An antibody Fv against a gammaproteobacterial NADH dehydrogenase transcriptional regulator

The binder covered a surface of the NADH dehydrogenase transcriptional regulator where helices, rich in charged side chains, met short strands and their neighbouring loops. All structures and binding outcomes here were computed, and none was measured. Numbering runs sequentially along each chain, without an antibody numbering scheme.

Target sequence: MEKRLPGLDLDALRSFVTGMECGSFAQAALRLSRSTSAVSAQLKKLESQCGAALVTKQGRHLVLTAEGEKLMSYARRLLALQ

Starting Fv: VH: EVQLVQSGAEVKKPGSSVKVSCKASGGSFRNSTISWVRQAPGQGLEWMGVIIRVTGRINYAQKFQGRVTITADESTSTAYMELSSLRSEDTAVYYCARREISIEGGPRYYWGQGTLVTVSS VL: NFMLTQPHSVSESPGKTVTISCTRSSGNIGRSLVQWYQQRPGSAPTTVIYEGSKRPSGVPDRFSGSIDSSSNSASLTISGLKTEDEADYYCQSDDSGNLIYVFGGGTKLTVL

In the starting model, heavy-chain CDR-H2 lay against target Met20, Glu21, Leu64, Met72 and Arg76. CDR-H3 reached from target Cys22 and Gly23 to the stretch between Lys57 and Leu62, while the light chain met target Gln27, Arg31 and Ser33. Each trial was compared with the parent sequence, meaning the best design up to that point.

Trial 1. As long as heavy-chain R30Y and R99M were included, the binder was predicted to fall far short of the parent sequence. Heavy-chain Arg30 had formed a salt bridge with target Glu69, and heavy-chain Arg99 a hydrogen bond to the backbone of target Cys22. The variant could not be placed reliably. Tyrosine lacks the charge and methionine the donor groups, so either loss may have mattered.

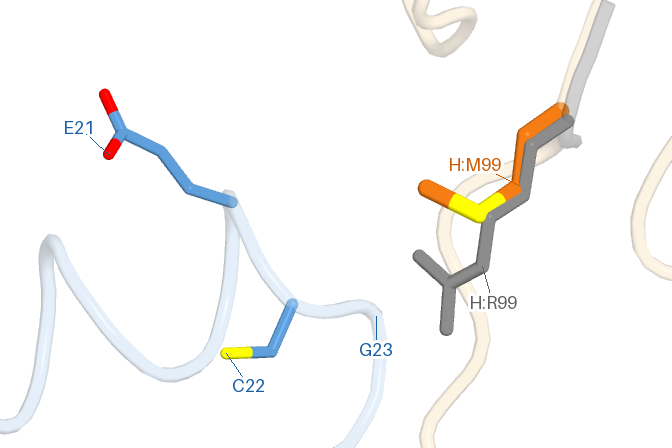
Heavy-chain R99M laid onto the earlier pose, with the old side chain gray, the new one orange, and target Glu21, Cys22 and Gly23 blue. Here and below, any dashes link polar atoms that lie close in one sampled model; the text follows the consensus of the predictions, so the two can differ.

Trial 2. The modelled interaction of the heavy-chain I101S variant gained greatly in strength, and this became the parent sequence. Like isoleucine, serine at this CDR-H3 position rested on target Gly23 and hydrogen-bonded through its backbone to target His61. Nearby, heavy-chain Glu100 gained a salt bridge with target Arg60, although heavy-chain Ser102 lost its bond to that residue's backbone. A smaller side chain may have let the loop settle more comfortably.

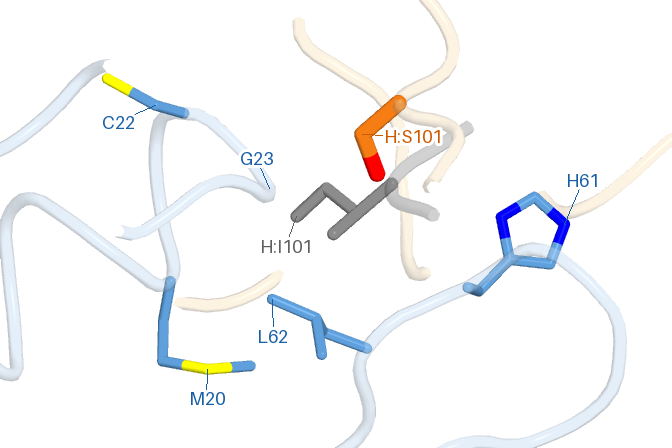
Heavy-chain I101S beside target Gly23, His61 and Leu62.

Trial 3. Bearing heavy-chain E100L, the binder was predicted to bind much less strongly. The glutamate had paired with target Arg60 and both touched and hydrogen-bonded to target His61. No dependable pose emerged for leucine, which can make neither polar interaction, suggesting that this site favored a carboxylate.

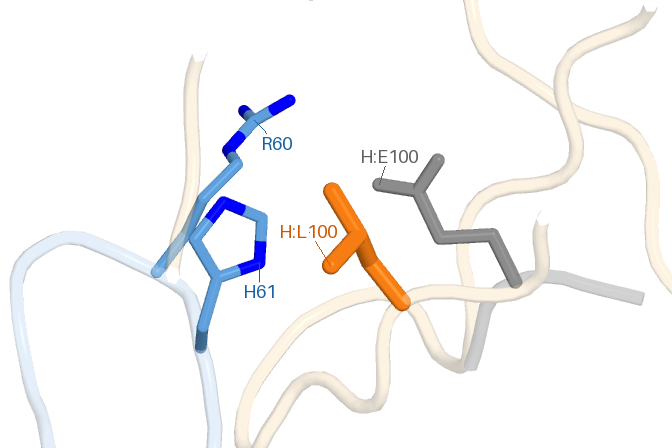
Heavy-chain E100L beside target Arg60 and His61.

Trial 4. Heavy-chain E100I and S101V, applied together, yielded a looser predicted binder. Heavy-chain Ile100 still touched target His61 but lacked the glutamate's hydrogen bond and salt bridge. In a shifted pose, heavy-chain Val101 met target Met20, Gly23 and Leu62, pairing backbones with the last. The added nonpolar contact apparently did not repay the losses.

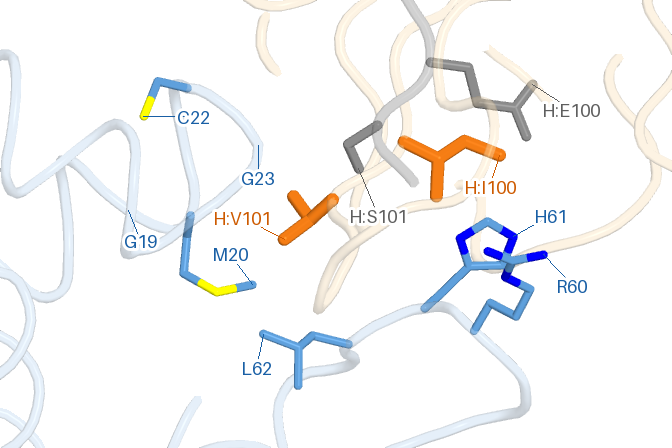
Heavy-chain E100I and S101V among target Met20, Gly23, Arg60, His61 and Leu62.

Trial 5. Upon heavy-chain S102Y and light-chain L33Q, the complex was expected to form far less readily. The serine had hydrogen-bonded to target Arg60, and the CDR-L1 leucine had lain against target Arg31. The variant's placement was uncertain, so crowding by tyrosine and loss of the leucine's nonpolar contact both remained possible causes.

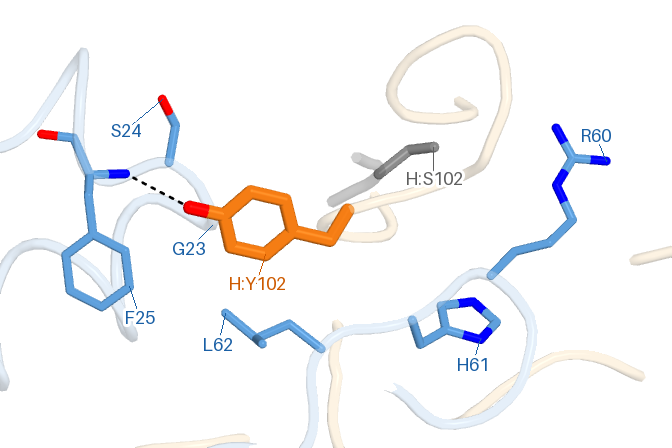
Heavy-chain S102Y near target Gly23, Ser24, Arg60 and His61.

Trial 6. With light-chain G30E and N98L, the binder ranked above the parent sequence in predicted binding, and both replacements were kept. In CDR-L3, the asparagine had made no lasting contact, whereas leucine reached target Cys22 and Arg31. Target Arg31 also gained a hydrogen bond with the backbone of light-chain Asp95 and lost one with light-chain Ser96. Light-chain Glu30, like the glycine, only grazed target Leu30. The leucine's packing was a plausible benefit, but it was not tested alone.

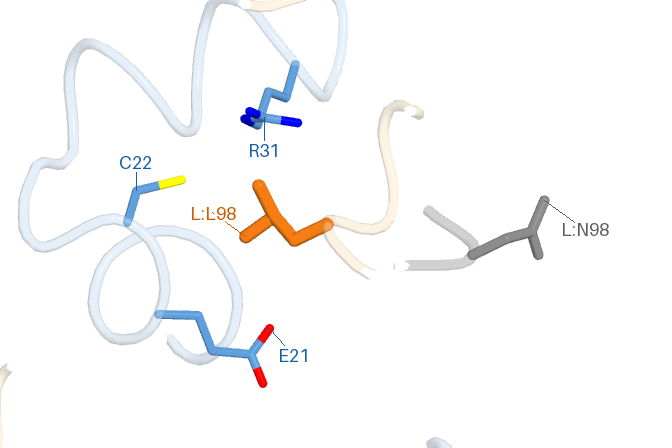
Light-chain N98L near target Glu21, Cys22 and Arg31, with the old binder laid onto the new pose.

Trial 7. As long as it carried heavy-chain S101V and light-chain E30G, the binder was predicted to trail the parent sequence by a wide margin. Valine kept the serine's contacts with target Gly23 and His61 and added Cys22, while the restored glycine stayed at the fringe of target Leu30. These contacts did not explain the drop.

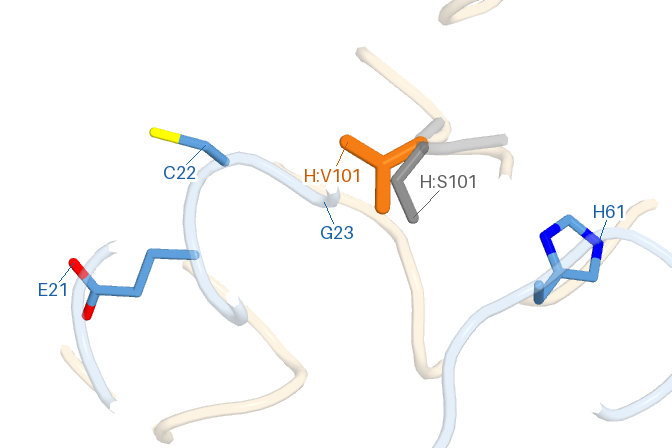
Heavy-chain S101V beside target Cys22, Gly23 and His61.

Trial 8. The computed interaction of the variant with heavy-chain T55R and light-chain S96D lost much of its strength. The CDR-H2 threonine had hydrogen-bonded to target Glu21 and nestled against Met72 and Arg76, whereas the serine had only brushed target Arg31. No trustworthy pose was found. A long, positive side chain beside target Arg76 may have been unfavorable, though the aspartate could also have contributed.

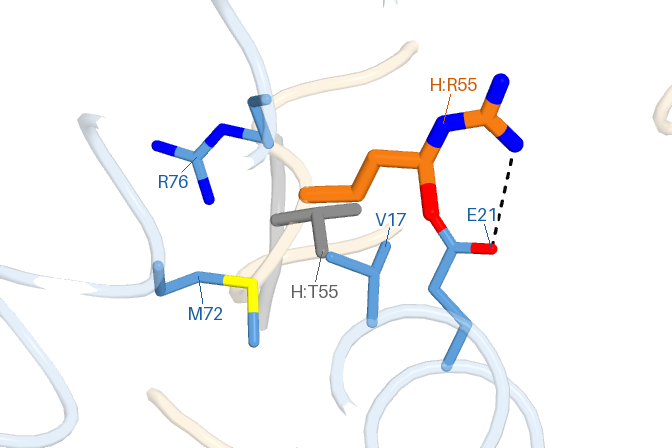
Heavy-chain T55R among target Val17, Glu21, Met72 and Arg76.

Trial 9. Bearing heavy-chain S101V alone, the binder was predicted to bind less strongly. Valine again added contact with target Cys22, while light-chain Leu33 lost touch with target Arg31. As in trial 2, serine outdid a branched, nonpolar residue. The drop was milder than in trial 7, suggesting that light-chain Glu30 helped despite its marginal contact.

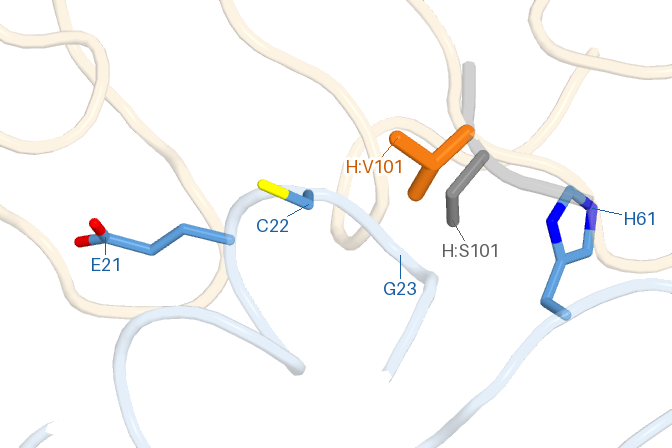
Heavy-chain S101V with target Glu21, Cys22, Gly23 and His61.

Trial 10. Heavy-chain N31S and I103F with light-chain S96T yielded a tighter predicted binder, which became the parent sequence. Heavy-chain position 31 exchanged contact with target His61 for a hydrogen bond to the backbone of target Leu62. Phenylalanine kept the isoleucine's contact with target Lys57 and backbone bond with Arg60, but no longer packed against target Arg60 or Leu62. The light-chain threonine remained peripheral. Heavy-chain Arg99 and Ser101 gained bonds to the backbones of target Glu21 and Leu62, respectively, so the shared benefit may have come from better hydrogen bonding.

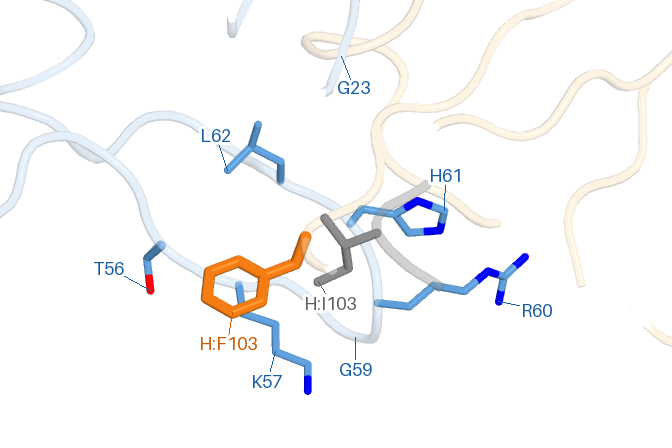
Heavy-chain I103F near target Lys57, Arg60 and Leu62.

Trial 11. Upon heavy-chain S101T and Y109D, the complex was predicted to form much less readily. Threonine reproduced the serine's contacts, and neither residue at heavy-chain position 109 engaged the target steadily. However, heavy-chain Arg99 lost its bonds to the backbones of target Glu21 and Cys22. Either the extra methyl group or the new charge may have disturbed CDR-H3.

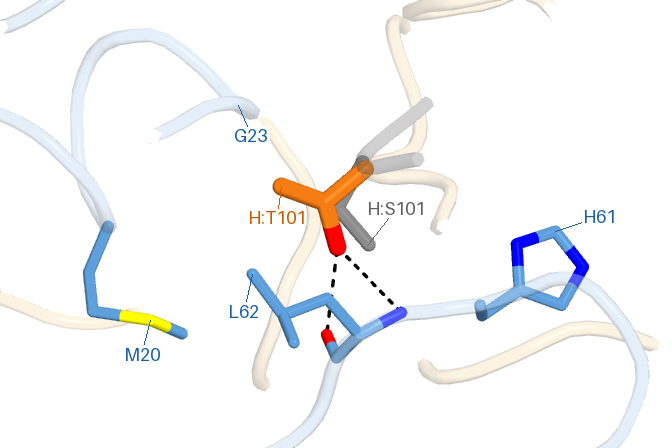
Heavy-chain S101T among target Met20, Gly23, His61 and Leu62.

Trial 12. With heavy-chain G27S and light-chain R31Y, the binder ranked far below the parent sequence in predicted binding. Both positions stayed at the margins, the first near target His61 and the second near target Arg31 and Ser33. Elsewhere, heavy-chain Ser31 lost its bond to target Leu62, heavy-chain Ser101 its packing there, and light-chain Leu98 its contact with target Cys22. The harm may therefore have been indirect.

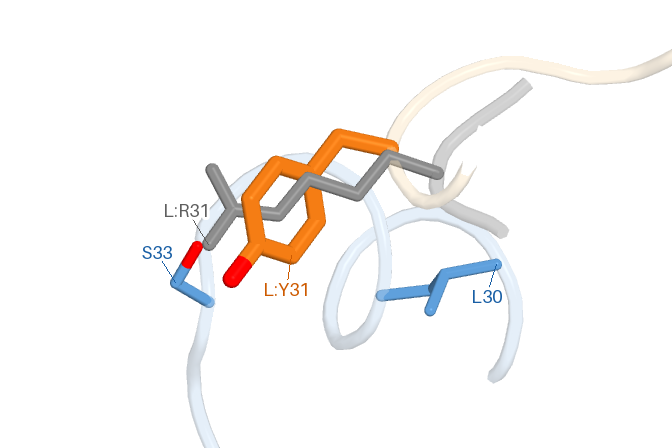
Light-chain R31Y near target Leu30 and Ser33.

Trial 13. As long as heavy-chain F103Y and G106A were included, the binder was expected to track the parent sequence closely. Tyrosine kept the phenylalanine's contacts and added target Thr56 and Leu62. Alanine skimmed target Arg60 where glycine had skimmed target Ser24. Heavy-chain Arg99 came near the like-charged target Arg31, possibly offsetting the added packing. Neither replacement was carried forward.

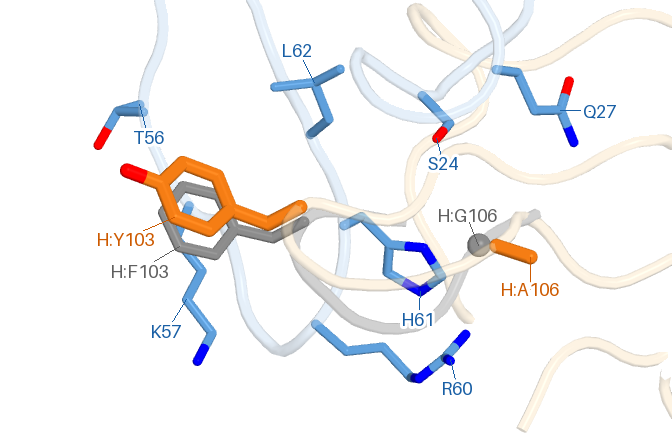
Heavy-chain F103Y and G106A with target Ser24, Thr56, Lys57, Arg60 and Leu62.

Trial 14. The modelled interaction of the variant with heavy-chain S28N and V54M and light-chain L98H weakened sharply. The serine had been peripheral, but the valine had sat among target Met20, Glu21, Leu64 and Met72, and the leucine against target Glu21, Cys22 and Arg31. The variant had no well-defined placement. Methionine may have been too long, or histidine too polar, for these sites.

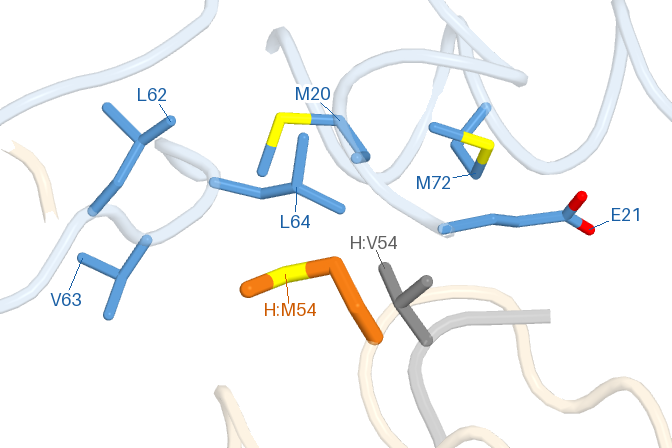
Heavy-chain V54M among target Met20, Glu21, Leu64 and Met72.

Trial 15. Bearing heavy-chain P107S and R108H, the binder was predicted to bind far less strongly. The proline had rested on target Ser24 and Gln27, and the arginine had lain near the like-charged target Arg60. Neither new residue held a contact, and light-chain Leu98 lost touch with target Glu21 and Cys22. Any relief of repulsion seemed outweighed, perhaps by loss of the proline's packing and rigidity.

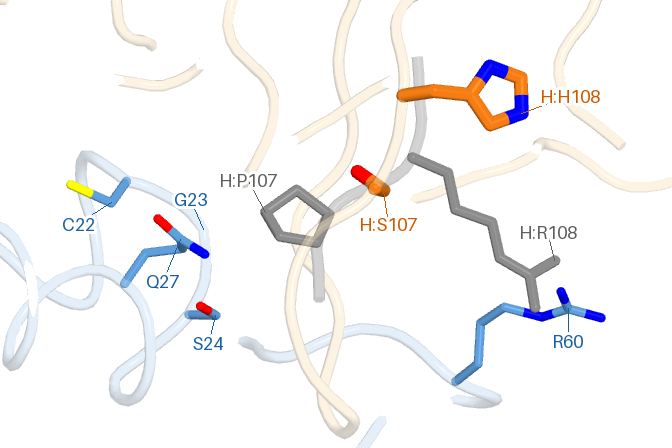
Heavy-chain P107S and R108H near target Ser24, Gln27 and Arg60.

Trial 16. Heavy-chain R99K and S101L with light-chain D94E yielded a much looser predicted binder. Lysine lost the arginine's bonds to the backbones of target Glu21 and Cys22. Leucine reached target Met20 and Phe25 but gave up the hydrogen bonds to target His61 and Leu62, and glutamate did not keep the aspartate's salt bridge with target Arg31. The pose shifted, suggesting that preserving charge was not enough when side-chain shapes changed.

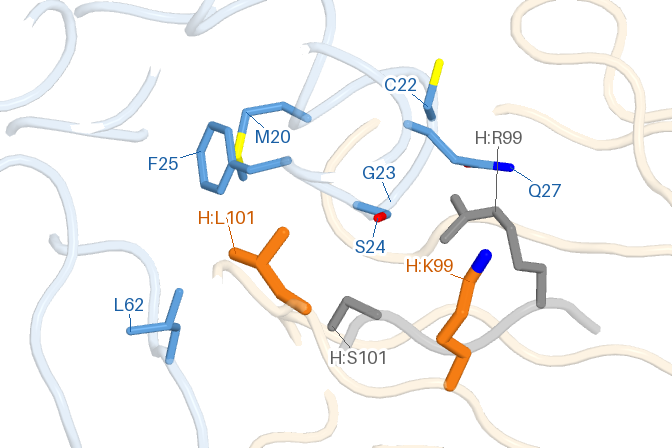
Heavy-chain R99K and S101L among target Met20, Cys22, Gly23, Phe25 and Leu62.

The best design overall came from trial 10 and was predicted to bind far better than the start, with a confidently modelled interface. It carried heavy-chain N31S, I101S and I103F and light-chain G30E, S96T and N98L.

Final Fv: VH: EVQLVQSGAEVKKPGSSVKVSCKASGGSFRSSTISWVRQAPGQGLEWMGVIIRVTGRINYAQKFQGRVTITADESTSTAYMELSSLRSEDTAVYYCARRESSFEGGPRYYWGQGTLVTVSS VL: NFMLTQPHSVSESPGKTVTISCTRSSGNIERSLVQWYQQRPGSAPTTVIYEGSKRPSGVPDRFSGSIDSSSNSASLTISGLKTEDEADYYCQSDDTGLLIYVFGGGTKLTVL

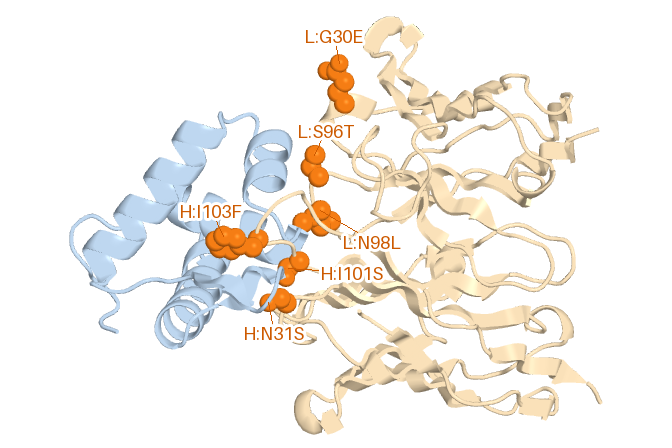
The whole final complex, with the target pale blue, the binder pale orange and side chains that differ from the start as orange spheres.

The predictions favored a binder that hydrogen-bonded to the target's exposed backbone, using heavy-chain Arg99 at target Glu21 and Cys22, and heavy-chain Ser31 and Ser101 at target Leu62. The clearest preferences, each supported by single replacements, were a small serine at heavy-chain position 101 and a glutamate at heavy-chain position 100, beside target Arg60 and His61. Heavy-chain position 103 accepted phenylalanine or tyrosine against target Lys57.

Evidence for the surrounding positions came from combined replacements and was less certain. The favored designs placed compact heavy-chain Val54 and Thr55 around target Glu21 and Met72, heavy-chain Pro107 on target Ser24 and Gln27, and nonpolar light-chain Leu98 on target Cys22. They paired heavy-chain Arg30 with target Glu69 and light-chain Asp94 with target Arg31, and kept light-chain Glu30 at the rim. The predictions argued against larger or nonpolar residues at heavy-chain position 101, long side chains at heavy-chain positions 54 and 55, and trading hydrogen bonds or salt bridges for extra nonpolar contact.